Designing a minibinder against a Xanthomonadaceae head-tail adaptor protein

Our target is a head-tail adaptor protein from Xanthomonadaceae. The site we will look at is made mostly of strands, with a few loop residues, and mixes charged and hydrophobic side chains.

Here is the target sequence: MTYTAQQLRHRVTFQRLMQVVDEETGYRTEEWVRVAEAFARMDPMVGRERLLSEAIRSEEVTKFTTRWLDGITPADRLVHRGQFWNMHSVVDVGGLRREMLIYATKI

And here is the starting binder, 77 residues long: NNSSYKYKGGLLSKEDEKLLIFLEQQINKVLRSQEIIKEMIVSASKGQRKKLRKILTKLSKKREILIQMVEKIEDNQ

Backbone model:
Amino acid sequence: MTYTAQQLRHRVTFQRLMQVVDEETGYRTEEWVRVAEAFARMDPMVGRERLLSEAIRSEEVTKFTTRWLDGITPADRLVHRGQFWNMHSVVDVGGLRREMLIYATKI
Amino acid sequence: NNSSYKYKGGLLSKEDEKLLIFLEQQINKVLRSQEIIKEMIVSASKGQRKKLRKILTKLSKKREILIQMVEKIEDNQ
Repeated sequence: MTYTAQQLRHRVTFQRLMQVVDEETGYRTEEWVRVAEAFARMDPMVGRERLLSEAIRSEEVTKFTTRWLDGITPADRLVHRGQFWNMHSVVDVGGLRREMLIYATKI
Repeated sequence: NNSSYKYKGGLLSKEDEKLLIFLEQQINKVLRSQEIIKEMIVSASKGQRKKLRKILTKLSKKREILIQMVEKIEDNQ
């Protein structure tokens, strides 16, 4: 495997909503738990891809590319530099389970 | 500020490449361990939860060290 400087540009965290125990009340509540981290490339959507995405969504979409991580789904959220992102799709690039392409919008 | 990463180019040394891959793997092992422990806490007694939360804290410190090692490699570019 080969890293390039572009692959080192951004660190992202994946968070999953999980049941937790509130120590003061003893009740089960939900918390976003960090479940994975990855080095990501961030690309703007350009040209036709951007136009189609914007026509379908009211928000600007960003593409993140990371190494393949088992178990990451759109139910999880992505965190980059303190900003939360809704992941709308997670795509296996070429079906090879080497990279995943994530389309996400800022929360 | 991660905006400085936009302009860096070139290939890492083979050793730095392997180290970054290793560090990413170690970070994700820590996170999987924390996820498992958080699941255990849901069904644990109060005394057991206290012990499990101490383990979570130690794992968080380990993650911080691993991130610092990543940052050192990035800063040497």

This binder has no reliable pose on the target. Every structure and binding effect that follows comes from computation, with nothing measured. At each step, a script mutates the binder in the current lead, our best design so far, and we compare the two.

Step 1. We begin with glutamine in place of Asn1, isoleucine in place of both Leu20 and Lys38, and asparagine in place of Arg53. The set is expected to reduce affinity. It spans a loop and both helices, but neither design docks convincingly, so contacts cannot tell us why. We keep the starting binder.

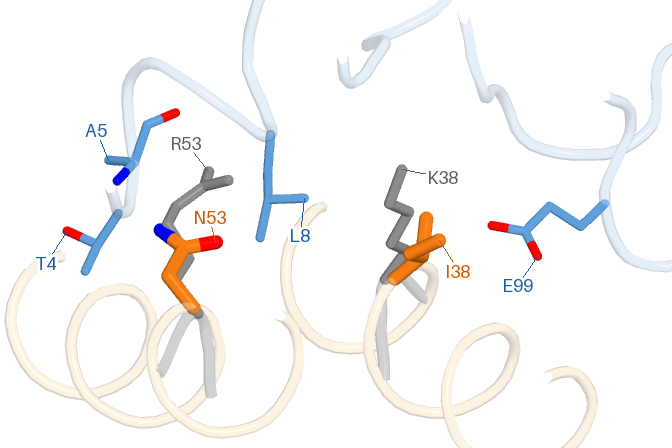
Asparagine for Arg53 and isoleucine for Lys38 near target Thr4, Ala5, Leu8 and Glu99, with the old binder overlaid on the new pose, old side chains gray, new ones orange and target residues blue. In every panel, a dashed line is a polar contact in that particular model; only those that persist from model to model count as bonds in the text.

Step 2. Next come glutamate in place of Ile41 in the first helix and, in the second, glycine in place of Arg49, isoleucine in place of Arg53 and glutamine in place of Glu74. Again we expect reduced affinity. There is still no dependable pose to interpret, and we drop all four.

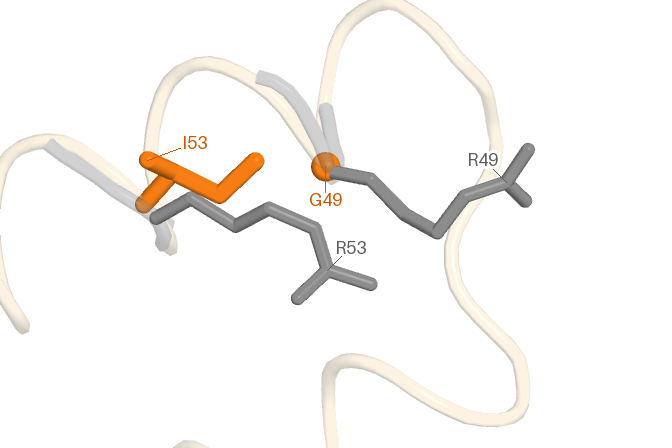
Isoleucine for Arg53 and glycine for Arg49, with the old binder overlaid on the new pose and no target residue near enough to draw.

Step 3. Now take lysine in place of Gln25 and aspartate in place of Ile67. This pair is expected to enhance affinity greatly. A credible pose appears, with Asp67, in the second helix, forming salt bridges to target Arg11 and Arg34, despite nearby target Glu37. Lys25, in the first helix, sits near the like charge of target Arg67. An acid between arginines is the more plausible cause, though the mutations are not separated. Both enter the current lead.

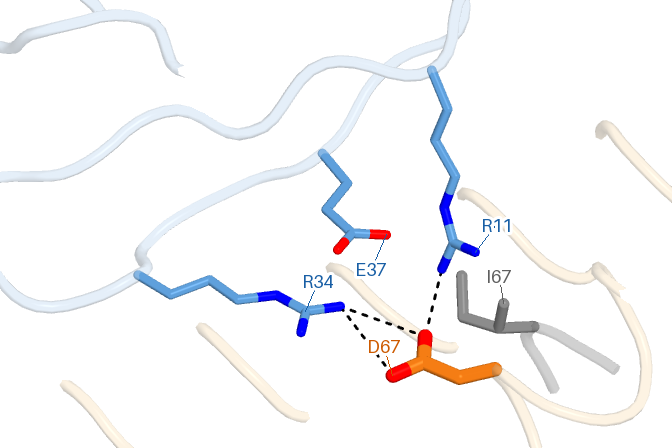
Aspartate for Ile67, with target Arg11, Arg34 and Glu37.

Step 4. Serine in place of Arg63 is expected to enhance affinity. The arginine, in the second helix, lies against target Arg34, positive against positive, whereas serine makes no lasting contact. Relief of that repulsion probably outweighs the lost packing, including that of binder Arg53 on target Glu23. We carry serine forward.

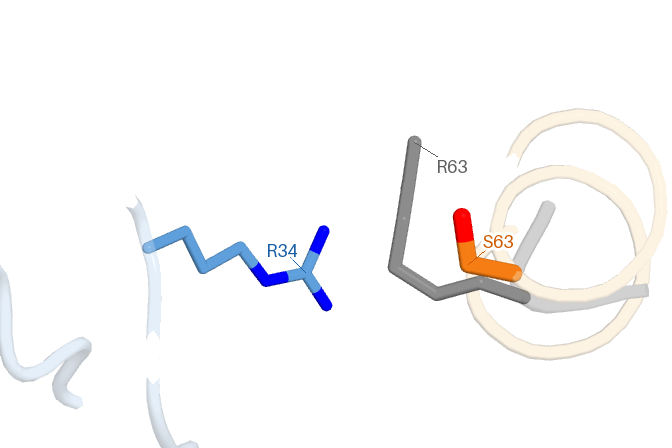
Serine for Arg63, with target Arg34.

Step 5. We try phenylalanine in place of Leu20, tryptophan in place of Asn28, alanine in place of Glu39 and threonine in place of Arg53. Expected affinity drops sharply, and the pose becomes unreliable. In the current lead, Leu20 rests on target Phe39 and Glu39 on target Met18. Asn28 hydrogen-bonds to the backbone of target Glu37, while Arg53 bonds to the backbone of target Val21 and pairs with target Glu23. Tryptophan may be too bulky so near the strand, but all four mutations are suspects, and we keep none.

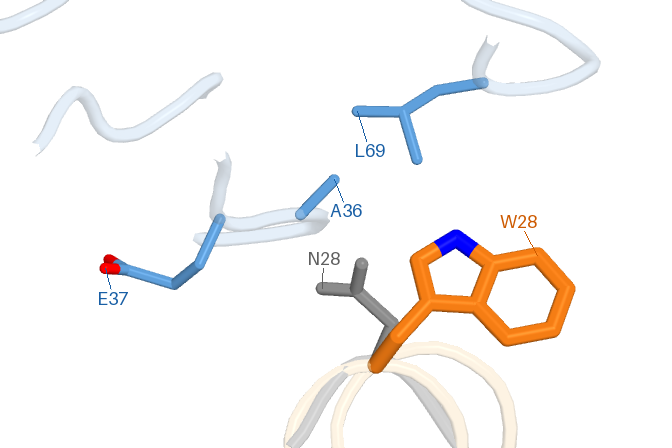
Tryptophan for Asn28, overlaid on the earlier pose, with target Ala36, Glu37 and Leu69.

Step 6. With leucine in place of Ile27, we expect a large reduction in affinity. Both side chains pack from the first helix onto target Glu37. Yet the binder shifts, and its Glu24 and Glu35 lose their packing on target Phe39 and Val35, respectively. These isomers differ only in branching, so isoleucine's shape seems to help seat the helix. It stays.

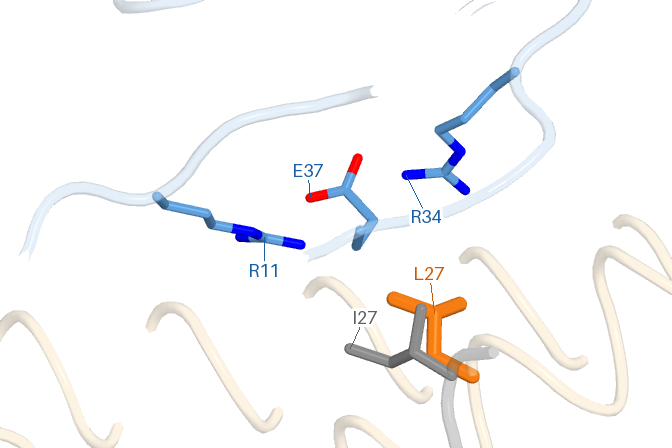
Leucine for Ile27, with target Arg11, Arg34 and Glu37.

Step 7. Methionine in place of Arg53, with tyrosine in place of Ser60, is expected to reduce affinity substantially. Methionine touches target Glu23 but reproduces neither arginine's salt bridge there nor its hydrogen bond to the target backbone. Position 60 has no persistent contact either way. The pose moves, and binder Val70 leaves target Arg11. Losing arginine's polar bonds is a plausible cause, and we discard the pair.

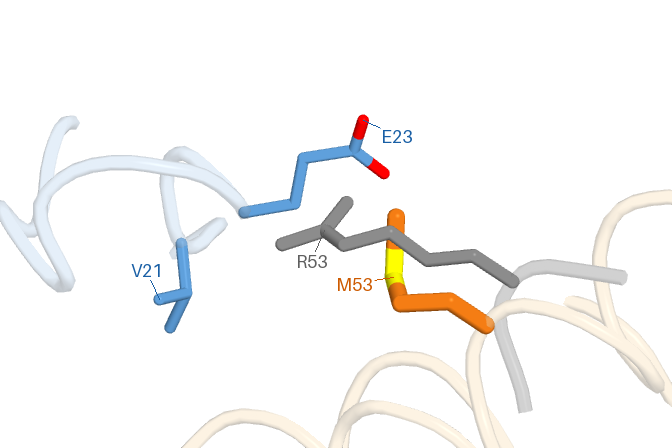
Methionine for Arg53, with target Val21 and Glu23.

Step 8. Here we put tyrosine in place of both Lys8 and Glu71. The expectation is reduced affinity. Tyr8 gives a previously unengaged loop position packing against target Arg9 and Phe39, while Tyr71 gives up only a faint touch on target Arg11. These contacts do not explain the decline, and the current lead stands.

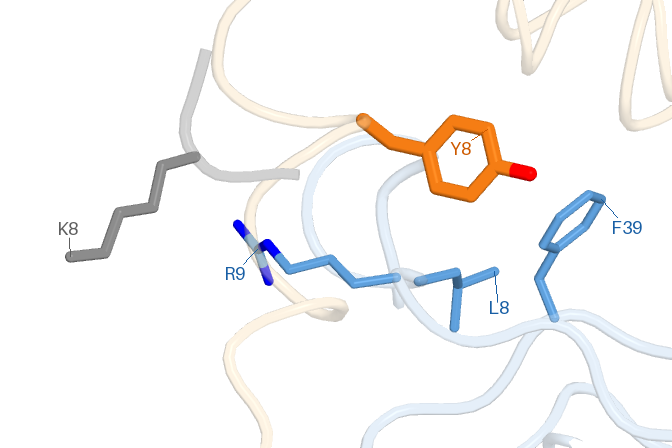
Tyrosine for Lys8, with the old binder overlaid on the new pose, beside target Leu8, Arg9 and Phe39.

Step 9. Consider valine in place of Leu11, alanine in place of Glu24, tyrosine in place of Leu31 and proline in place of Glu71. Together they are expected to reduce affinity severely. No trustworthy pose remains. In the current lead, Leu11 touches target Gln7, Glu24 packs against target Ala38 and Phe39, and Leu31 covers target Arg34, Val35 and Ala36. Alanine may leave a gap, tyrosine may crowd the strand, and proline may disrupt the second helix. We cannot divide the blame, and drop the set.

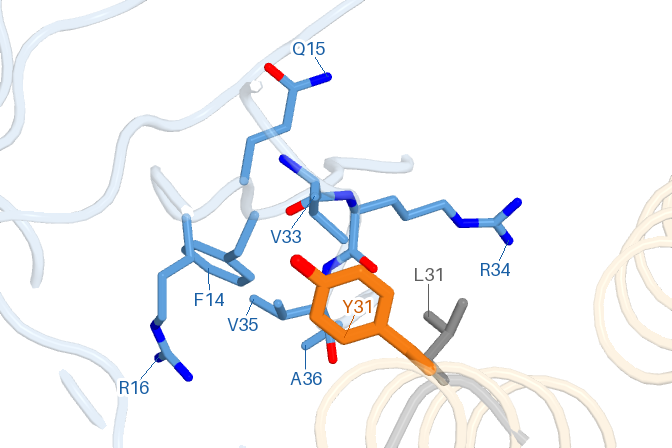
Tyrosine for Leu31, overlaid on the earlier pose, with target residues including Arg34, Val35 and Ala36.

Step 10. Now we have arginine in place of Lys6, aspartate in place of Ile21, valine in place of Glu35 and isoleucine in place of Val70. These are expected to enhance affinity. Asp21 makes a salt bridge to target Arg67, which isoleucine only grazes. Binder Val35 gives up glutamate's salt bridge to target Arg16 but keeps the packing on target Met18 and Val35, a hydrophobic patch that should suit it. Ile70 reaches target Phe39 as well as Arg11, while Arg6 stays unengaged. Binder Arg53 trades its salt bridge with target Glu23 for packing. Credit belongs to the group, and all four join the current lead.

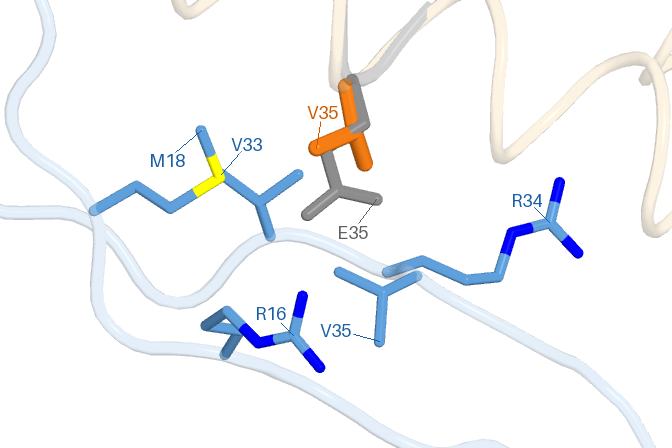
Valine for Glu35, with target residues including Arg16, Met18 and Val35.

Step 11. Phenylalanine in place of Tyr5, with valine in place of Glu39, should leave predicted affinity about the same. Neither aromatic residue holds the target from the loop. Valine only brushes target Met18, where glutamate packs, so that contact appears to matter little. We adopt neither.

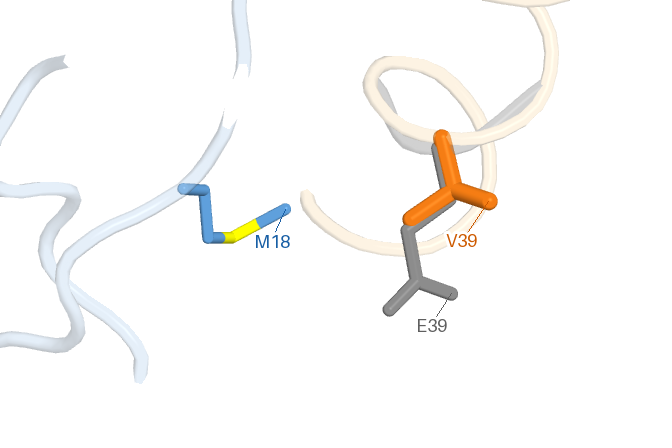
Valine for Glu39, with target Met18.

Step 12. For leucine in place of Lys38, we expect essentially unchanged affinity. Both pack on target Val33, suggesting that lysine's hydrocarbon stem already does what leucine can. A new contact between binder Tyr5 and target Arg9 brings no evident benefit. Lysine remains.

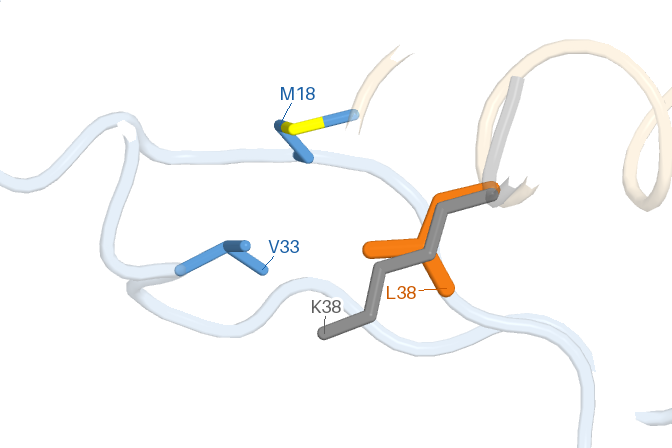
Leucine for Lys38, with target Met18 and Val33.

Step 13. Asparagine in place of Leu31, with histidine in place of Arg53, is expected to reduce affinity steeply. Asn31 keeps leucine's neighbors and adds a hydrogen bond to target Arg34, but burying a polar group there may be costly. His53 touches target Glu23 without arginine's bond to the backbone of target Val21. Binder Glu74 also loses its salt bridge to target Arg11. Either mutation could be responsible, and both are dropped.

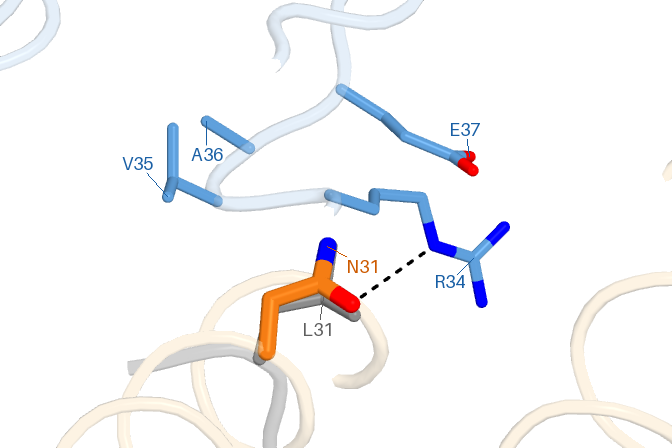
Asparagine for Leu31, with target Arg34, Val35, Ala36 and Glu37.

Step 14. With histidine in place of Val42 and phenylalanine in place of Arg53, expected affinity falls a long way. Valine packs on target Gln19, and its backbone bonds to target Arg28. Histidine keeps the packing but bonds to the Gln19 backbone instead. Phe53 cannot supply the hydrogen bond to target Val21, and as the binder shifts, its Asn28 loses packing on target Ala36. That missing Val21 bond is a recurring suspect, though never isolated. The current lead holds.

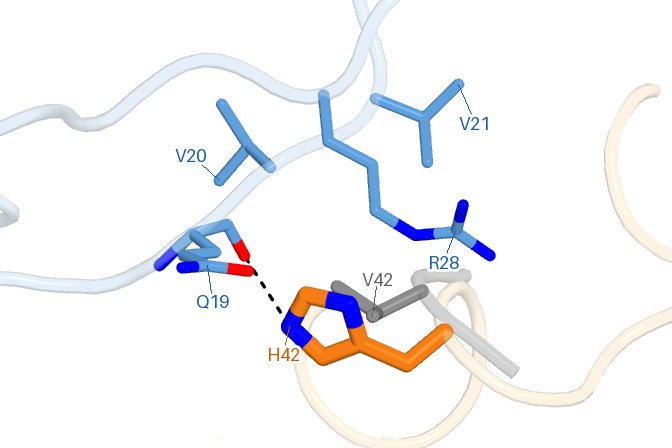
Histidine for Val42, with target Gln19, Val20, Val21 and Arg28.

Step 15. Methionine in place of Glu17 makes little difference to expected affinity. It reaches from the first helix to target Ala5, where glutamate has no stable contact, but binder Glu74 loses its salt bridge to target Arg11. The effects may cancel, and we keep glutamate.

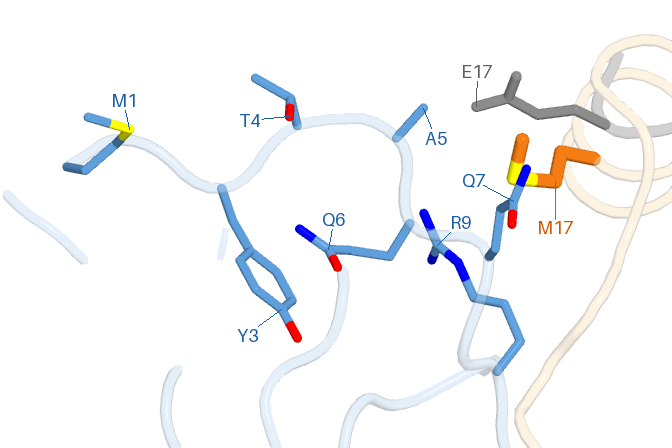
Methionine for Glu17, with target Ala5 and its neighbors.

Step 16. Glutamate in place of Leu20, with aspartate in place of Glu39, is expected to leave affinity roughly level. Glu20 preserves the packing on target Phe39 and, in a shifted pose, joins binder Asp21 in pairing with target Arg9. The shorter Asp39 scarcely reaches target Met18. Extra salt bridges bring no net gain here, so we pass on both mutations.

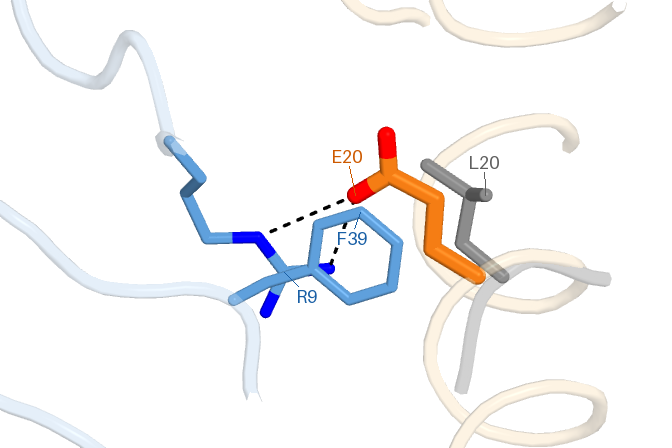
Glutamate for Leu20, with target Arg9 and Phe39.

Step 17. Valine in place of Leu11, this time alone, is expected to be neutral for affinity. It touches target Gln6, while leucine now has no regular partner. This loop position seems tolerant, pointing suspicion toward the other mutations in step 9. We retain leucine.

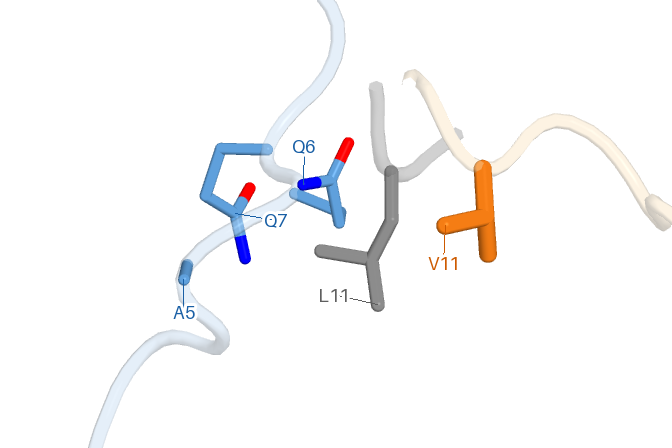
Valine for Leu11, with target Ala5, Gln6 and Gln7.

Step 18. We put valine in place of Asp21 and arginine in place of Lys38, and expected affinity hardly moves. Arg38 packs on target Val33 as lysine does. The pose shifts, and salt bridges are lost from binder position 21 to target Arg67 and from binder Glu74 to target Arg11. Neither bridge looks essential, which cautions against crediting Asp21 for step 10. The current lead is unchanged.

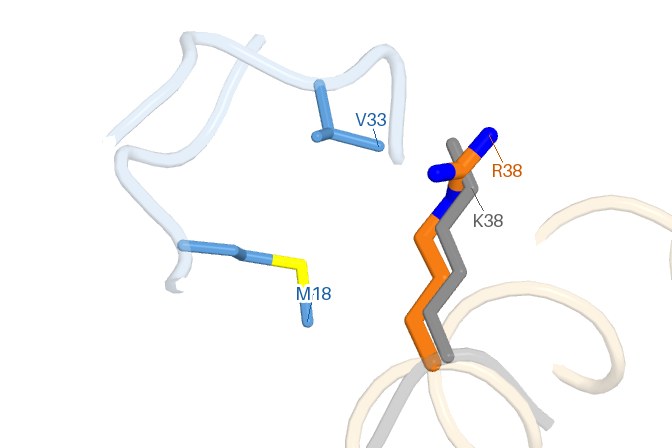
Arginine for Lys38, with target Met18 and Val33.

Our best design therefore combines steps 3, 4 and 10. It has a confidently modelled interface and is expected to bind far more strongly than the start.

Here is its sequence: NNSSYRYKGGLLSKEDEKLLDFLEKQINKVLRSQVIIKEMIVSASKGQRKKLRKILTKLSKKSEILDQMIEKIEDNQ

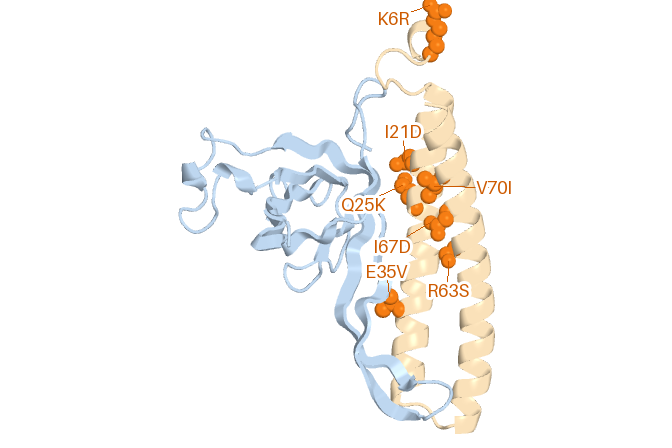
The final complex, with the target pale blue, the binder pale orange and side chains that differ from the start as orange spheres.

So what does this target want? The predictions favor a first helix fitted along the target strand from Val33 to Phe39. On the binder, that means isoleucine at 27, a compact hydrogen-bonding asparagine at 28, and aliphatic side chains at 31 and 35, with Glu24 reaching target Phe39 and Arg67. Further along, binder Ile41 and Val42 rest on target Val21 and Gln19.

On the second helix, they favor aspartate at 67 facing target Arg11 and Arg34, a small neutral residue at 63, isoleucine at 70, and arginine at 53 bonding to the target backbone. Binder positions 11, 17, 20, 21, 38 and 39 look more forgiving.

The clearest things to avoid, from single mutations, are leucine at binder position 27 and arginine at 63. Replacing binder Asn28, Leu31, Val42 or Arg53 also looks risky, though that evidence comes only from combinations. And an added contact need not raise predicted affinity: the fit of the helices seems to matter more.